The target was a Gcp-like domain-containing protein from Candidatus Magasanikbacteria, possibly represented by a single domain. Its binding site was a largely nonpolar helical surface bordered by arginines and loops.

Target sequence: MKFLLINTSAFDVISLSLFDETTRDDMRIVAHNRELLQSIDTFFTEHGIANTEIGGVMVVVGEGTFTSTRLAVTVANTFAYVQKIPLLPISKEQTNDPQALLPLLLEQPVGRYISATYSAPPSINMTKK

Starting design, an 84-residue minibinder: SIKEMKKDLKKFMEEQANFLIKNEKRAEKVVEKMLEKNSKKLASFSDDSDESDFREFALELALDFIEDLADVVEEEEEEARRNN

The predicted pose of the binder on its target:
């Protein structure tokens, strides 16, 4: 079972990771964010992976342009919806070790999508009010 | 059921269009256009159809939809630049 990490936080760069508990393969492409879907298709084809073989998606939020983040989130939401798989928004810093976040990803309820109503990453602080 | 899956797909598409596209009428139109373009294929699925076949189709439709969404967003950004 493989997991997809989508990182469009750097301008004109699409960074993708395909990983499991022990392995990680990365692809970094200088490309406009509109090319995100094409980049994912290329990445999967090069690894012999079908769209249905992805067991969860991580997507970077809180960095990059407002539009690039919303497009990346929309792509991630779509994979989560169609494949009925969990989805986790993460920070740019958390891309350094996505395997450490797999337990958290797998705890996410299927059918819950990321609201990127704001560019900020999800808050982990408990609400005081 | 396939009937509920079609309803869920339409709702999901509407939610993504409204999230990504600023102009409400354009968001509605892109969803309507996608459903109309795929209306025969959607109608070919009945409650007797294999749900996994529908999910495969829904994935391809949703990915095609994202391309249409991106086109509309680029048009909105171009118009914003011209109007300044």
């Amino acid at each position: 079972m493989k997991f997809l990490l989508i990182n469009t936080s750097a301008f004109d760069v699409i960074s993708l990771s395909l990983f499991d508990e022990t392995t990680r393969d990365d692809m970094r492409i200088v490309a406009h964010n509109r090319e995100l879907l094409q980049s994912i298709d290329t990445f999967f084809t090069e690894h012999g992976i079908a769209n249905t073989e992805i067991g969860g998606v991580m997507v970077v939020v809180g960095e990059g342009t407002f539009t690039s983040t919303r497009l990346a989130v929309t792509v991630a939401n779509t994979f989560a919806y169609v494949q009925k798989i969990p989805l986790l928004p993460i920070s740019k810093e958390q891309t350094n070790d996505p395997q450490a976040l797999l337990p958290l990803l797998l705890e996410q309820p299927v059918g819950r999508y990321i609201s990127a109503t704001y560019s900020a990453p999800p808050s982990i602080n408990m609400t005081k009010k | 059921s396939i009937k509920e899956m079609k309803k869920d797909l339409k709702k999901f598409m509407e939610e993504q269009a409204n999230f990504l596209i600023k102009n409400e009428k354009r968001a509605e139109k892109v969803v309507e256009k996608m459903l109309e373009k795929n209306s025969k294929k959607l109608a070919s699925f009945s409650d007797d159809s294999d749900e996994s076949d529908f999910r495969e189709f829904a994935l391809e439709l949703a990915l095609d939809f994202i391309e249409d969404l991106a086109d509309v967003v680029e048009e909105e950004e171009e118009e914003a630049r011209r109007n300044n």

All structures and binding effects described here were predicted computationally, and none was measured.

Binder helix 1 lay along target R70, N77, Y81 and Y113, while helix 3 met target R34, L37, T67, V75, T78 and V82. Each mutant introduced binder substitutions into the best design so far and was compared with it.

## Mutant 1

F12M/L20E changed two helix 1 residues: F12, which lay against target N77, T78, Y81 and Y113, and L20, which touched target R70 and L71. The mutant was predicted to bind far worse. It could not be placed reliably on the target, possibly because it both lost an aromatic ring and put a charge at a nonpolar contact.

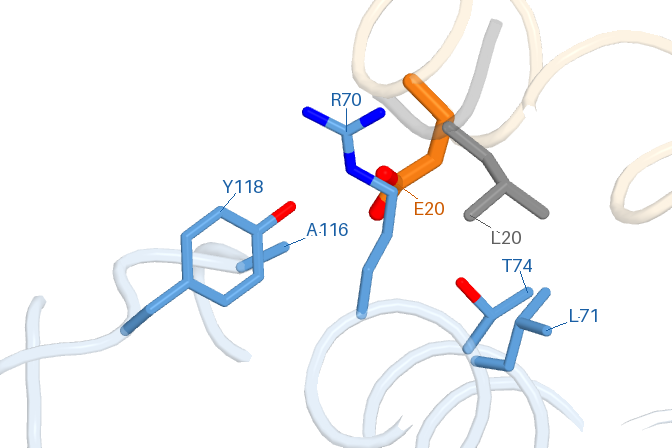
L20E is shown near target R70, L71 and T74, with the old side chain gray, the new one orange and target residues blue. These views use one predicted model apiece and draw its polar contacts as dashes; the text goes by what most predictions agree on, which may be fewer bonds.

## Mutant 2

F12M/L59P replaced the same ring along with L59, which touched target V82 from helix 3. The modelled interface deteriorated. M12 lacked the contact with target N77, and binder L9 lost its backbone hydrogen bond to target Y81. P59 still reached V82, although proline may have strained the helix.

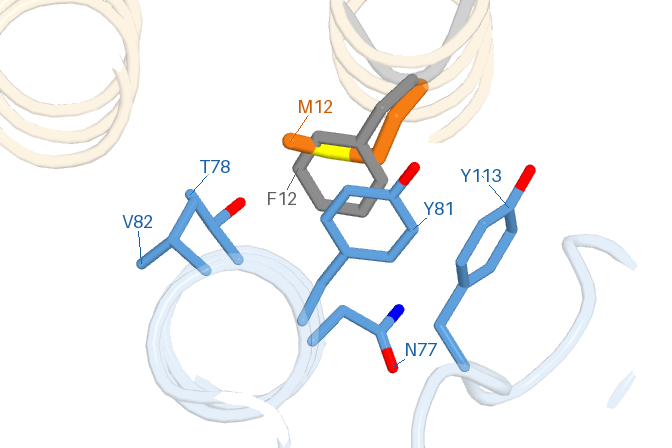
F12M is shown with target N77, T78, Y81 and Y113.

## Mutant 3

A70E/V73I enlarged two helix 3 residues that grazed target R34 and T67, respectively. The result was inferior by the score. E70 rested against target R34 and L71, I73 remained peripheral, and binder F19 lost target A116. These contacts did not clearly explain the decline.

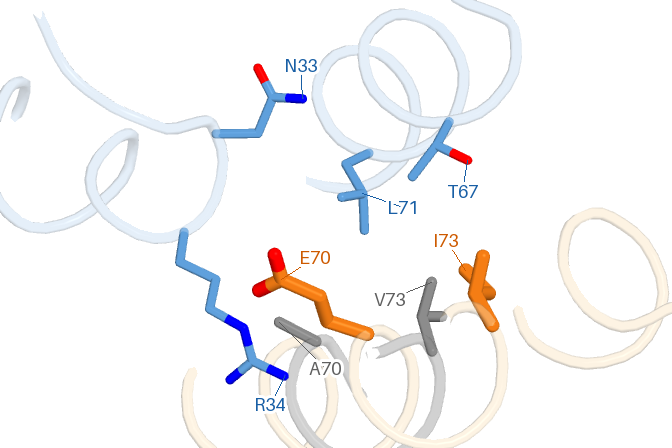
A70E and V73I appear beside target R34, T67 and L71.

## Mutant 4

F12Q/L20Y put an amide in place of the ring beside target Y81, and a ring in place of the leucine beside target R70 and L71. This was predicted to weaken binding greatly. No reliable binding arrangement emerged, suggesting that a ring at position 20 could not compensate for one lost at 12.

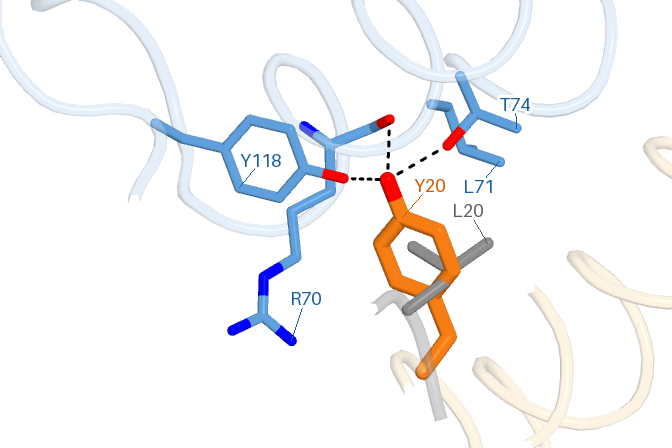
L20Y is shown near target R70, L71 and T74.

## Mutant 5

D8Y/F12K altered two helix 1 residues that both touched target Y81. The modelled interface deteriorated sharply. Y8 still met Y81, but K12 held no stable contact, and hydrogen bonds to target Y81 and N77 disappeared. Charged lysine probably suited this aromatic patch poorly.

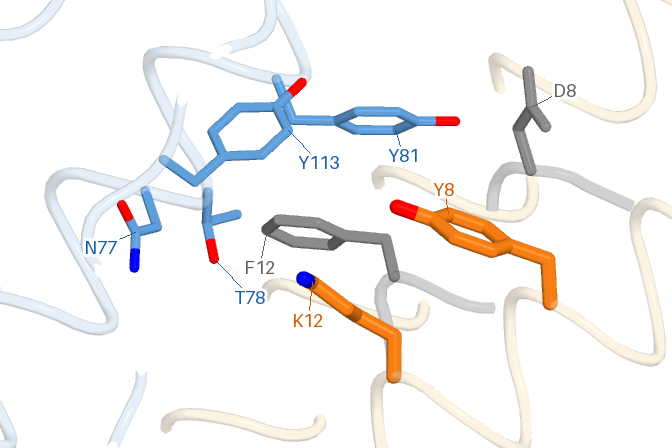
D8Y and F12K appear with target N77, T78, Y81 and Y113.

## Mutant 6

L59M/L63F replaced helix 3 leucines that touched target V82 and L37, respectively. The mutant was predicted to bind far better and became the best design so far. M59 retained V82, while F63 reached target T78, F79 and V82 as well as L37. The ring probably filled hydrophobic space that leucine had left open, although neither substitution was tested alone.

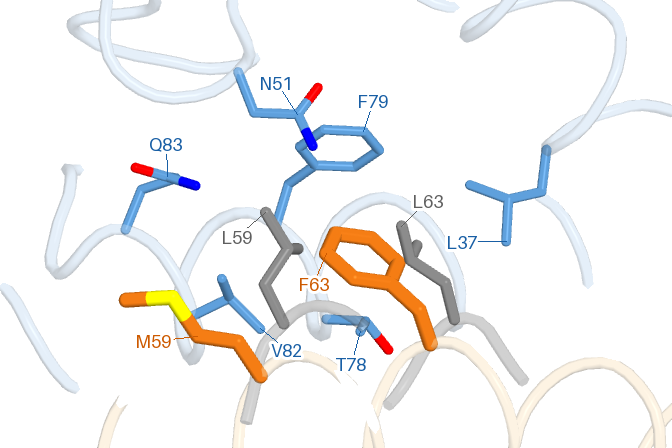
L59M and L63F are shown among target L37, T78, F79 and V82.

## Mutant 7

E36K/F63L reversed a helix 2 charge that had no stable target contact and removed the ring spanning target L37, T78, F79 and V82. Predicted binding weakened. L63 touched only L37, supporting a role for the ring, though an effect of K36 could not be excluded.

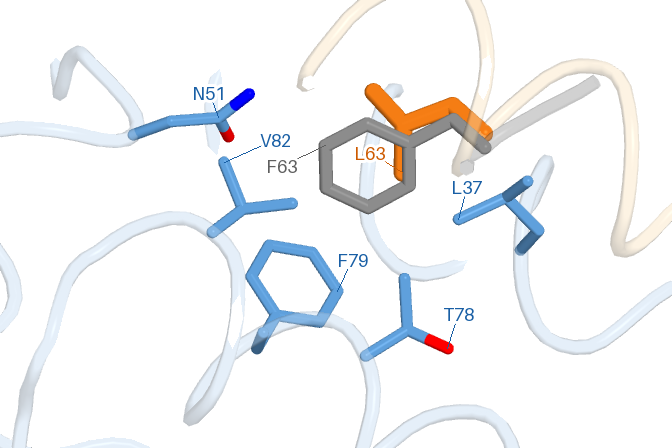
F63L is shown with target L37, T78, F79 and V82.

## Mutant 8

F19L/E67L changed helix 1 residue F19, which contacted target R70, V73 and S115, and helix 3 residue E67, which formed a salt bridge with target R34. The mutant was inferior by the score. L19 kept only S115, and L67 merely brushed R34. Reduced packing and the missing charge pair may both have contributed.

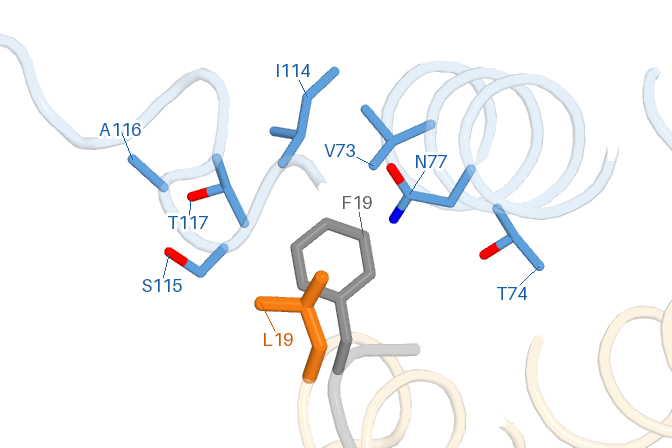
F19L appears near target V73, S115 and A116.

## Mutant 9

M59F/F63L moved the phenylalanine from position 63, between target L37 and F79, to position 59, where methionine touched target V82. The modelled interface deteriorated. F59 reached target N51, F79 and V82, but L63 met only L37. The ring was apparently less useful one turn earlier.

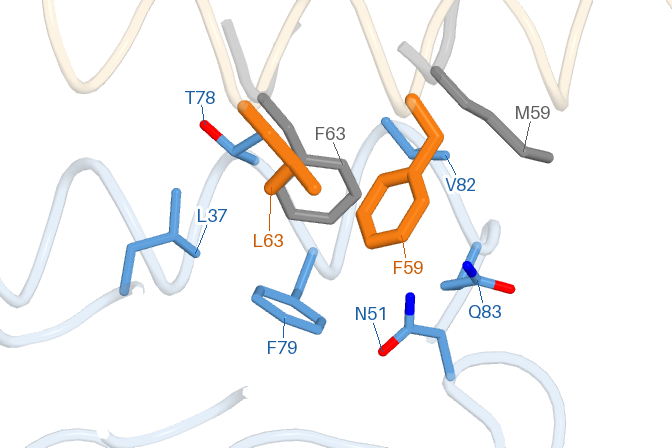
M59F and F63L are shown with target L37, N51, F79 and V82.

## Mutant 10

F12S/E74M removed the ring beside target Y81 and a helix 3 carboxylate paired with target R34. Predicted binding was far worse. The binder shifted: S12 touched target I114 instead, M74 made only marginal contacts, and binder R55 approached the like charge of target K84. Anchoring had probably loosened on both helices.

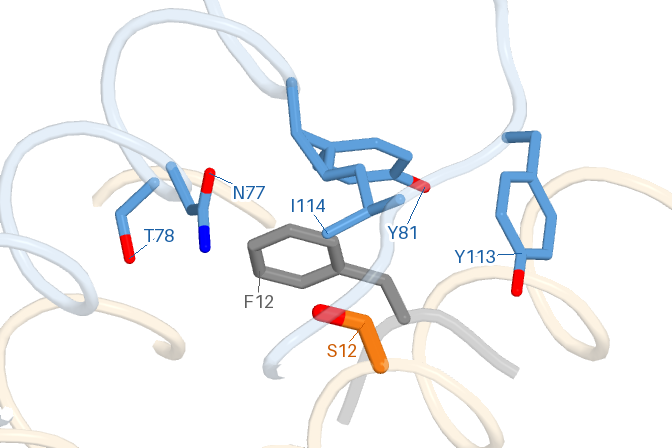
F12S is shown near target Y81, Y113 and I114.

## Mutant 11

L9M/E77K changed L9, against target Y81, and helix 3 residue E77, hydrogen-bonded to target T67. The pair was predicted to weaken binding. M9 still touched Y81, but K77 lost the hydrogen bond, and binder E74 lost its salt bridge to target R34. The charge reversal may have disturbed this acidic stretch.

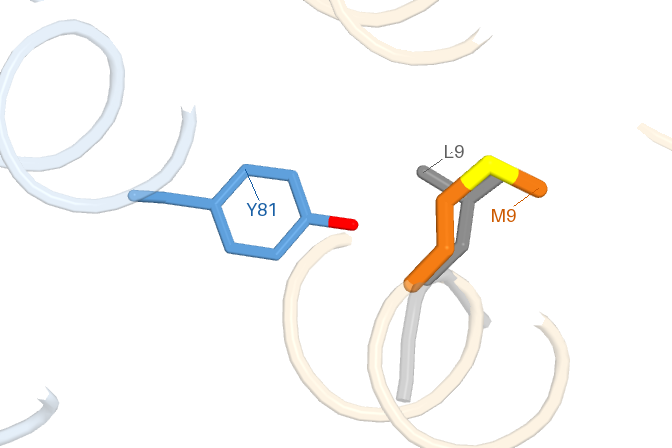
L9M appears beside target Y81.

## Mutant 12

M59F/D71Q replaced the methionine on target V82 and a helix 3 aspartate paired with target R34. It proved inferior by the score. F59 added target N51, whereas Q71 had no lasting contact, so the lost salt bridge plausibly outweighed any extra packing.

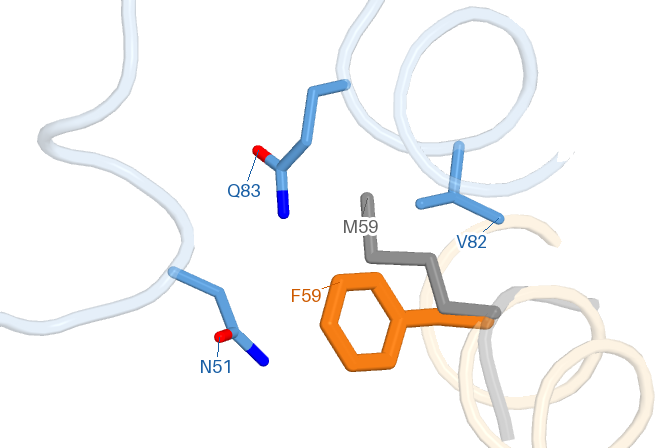
M59F is shown with target N51, V82 and Q83.

## Mutant 13

I66S/D71H altered the same aspartate and helix 3 residue I66, which sat against target L37, V75 and T78. The modelled interface deteriorated severely. Both new residues scarcely reached the target. Serine was probably too small and polar for the patch, and histidine did not preserve the salt bridge.

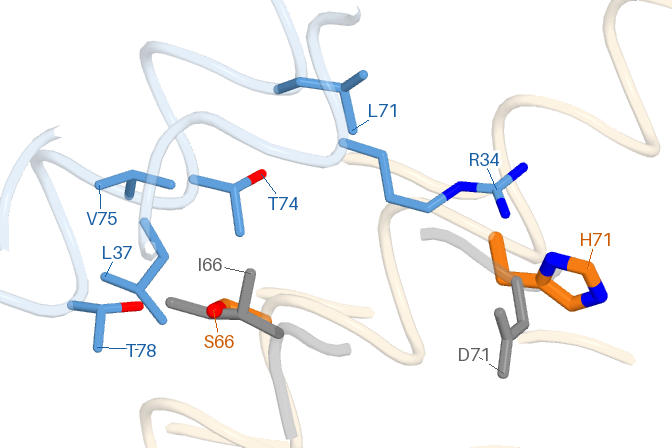
I66S and D71H appear with target R34, L37, V75 and T78.

## Mutant 14

F12L/M59V put smaller hydrophobic residues at the positions touching target Y81 and V82, respectively. The mutant was predicted to bind much worse. L12 lost target N77, V59 only skimmed V82, and binder F63 lost target T78 and V82. Hydrophobicity without sufficient reach seemed inadequate.

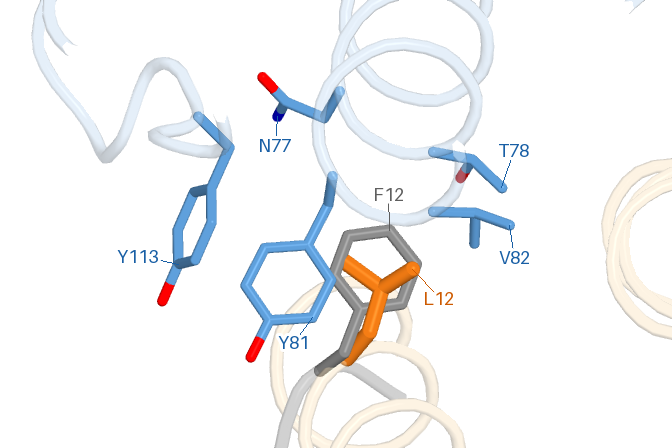
F12L is shown among target N77, T78, Y81 and Y113.

## Mutant 15

L20E/E74Q changed L20, then against target R70, L71 and T74, and neutralized E74, a partner of target R34. The result was far inferior by the score. E20 formed a salt bridge with R70 but gave up L71 and T74, while Q74 lost the bridge to R34. The new charge pair apparently could not offset these losses.

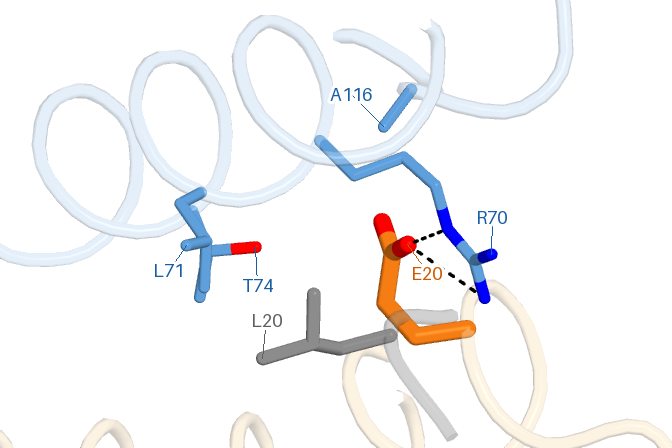
L20E appears near target R70, L71 and T74.

## Mutant 16

F19E/I66F replaced the ring on target R70, V73 and S115 and the isoleucine on target L37, V75 and T78. Predicted binding weakened greatly. E19 kept only S115, adding a hydrogen bond, and F66 traded T78 for target L71 and T74. Binder E67 also lost its bridge to target R34. Lost packing at 19 and excess bulk at 66 were both plausible causes.

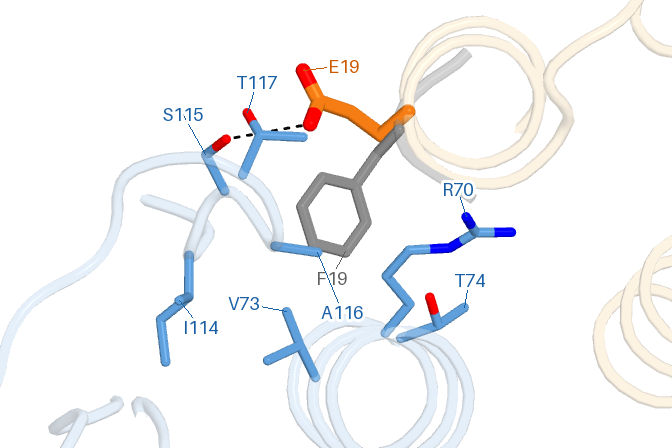
F19E is shown with target R70, V73 and S115.

## Mutant 17

L20M/A62I changed the leucine on target R70, L71 and T74 and a helix 3 alanine that hardly reached target T78 and V82. The modelled interface improved, and both substitutions were kept. M20 retained L71 and T74 and made a backbone hydrogen bond with R70. I62 settled against target T78 and Y81, while binder M59 gained target N51 and F79. Fuller nonpolar packing probably helped, but the two contributions were not separated.

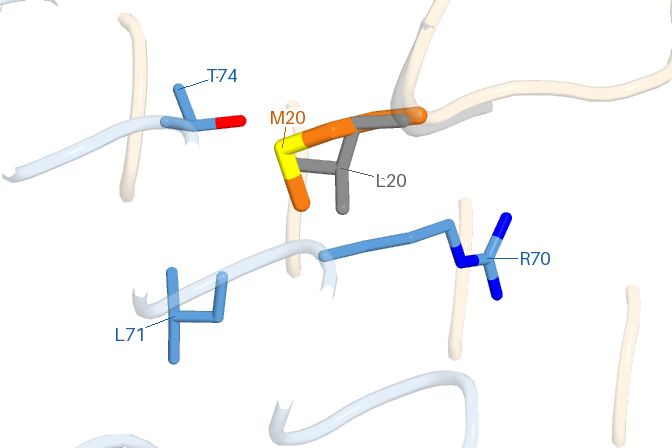
L20M appears beside target R70, L71 and T74.

## The final design and the target's preferences

The best design overall carried L20M/L59M/A62I/L63F. Its interface was modelled with confidence, and it was predicted to bind far better than the starting design.

Final sequence: SIKEMKKDLKKFMEEQANFMIKNEKRAEKVVEKMLEKNSKKLASFSDDSDESDFREFAMELIFDFIEDLADVVEEEEEEARRNN

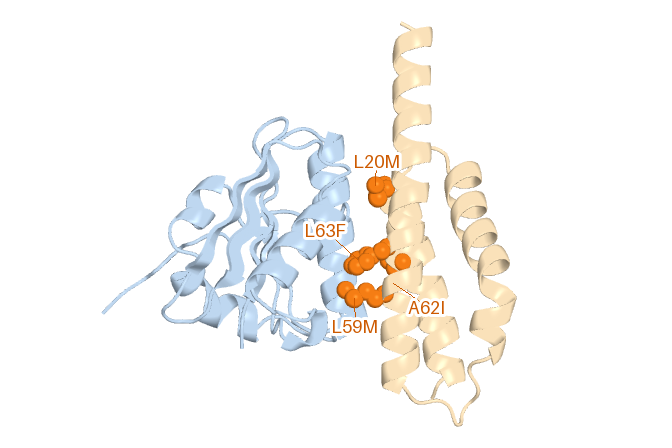
The final complex is shown with the target pale blue, the binder pale orange and the substituted side chains as orange spheres.

The predictions favored a hydrophobic face shared by two binder helices, although paired substitutions left individual roles inferred. On helix 1, they favored phenylalanine at 12 against target N77, T78, Y81 and Y113, phenylalanine at 19 against target R70 and V73, and methionine or leucine at 20. On helix 3, they favored M59, I62, F63 and I66 over the surface formed by target L37, V75, T78, F79, Y81 and V82.

Polar contacts completed the modelled interface: binder E67, D71 and E74 paired with target R34, and binder Q16 and E77 hydrogen-bonded to target N77 and T67, respectively. The predictions disfavored mutants that removed the rings at 12, 19 or 63, put charged or small polar residues on the hydrophobic face, or neutralized the acidic residues facing target R34.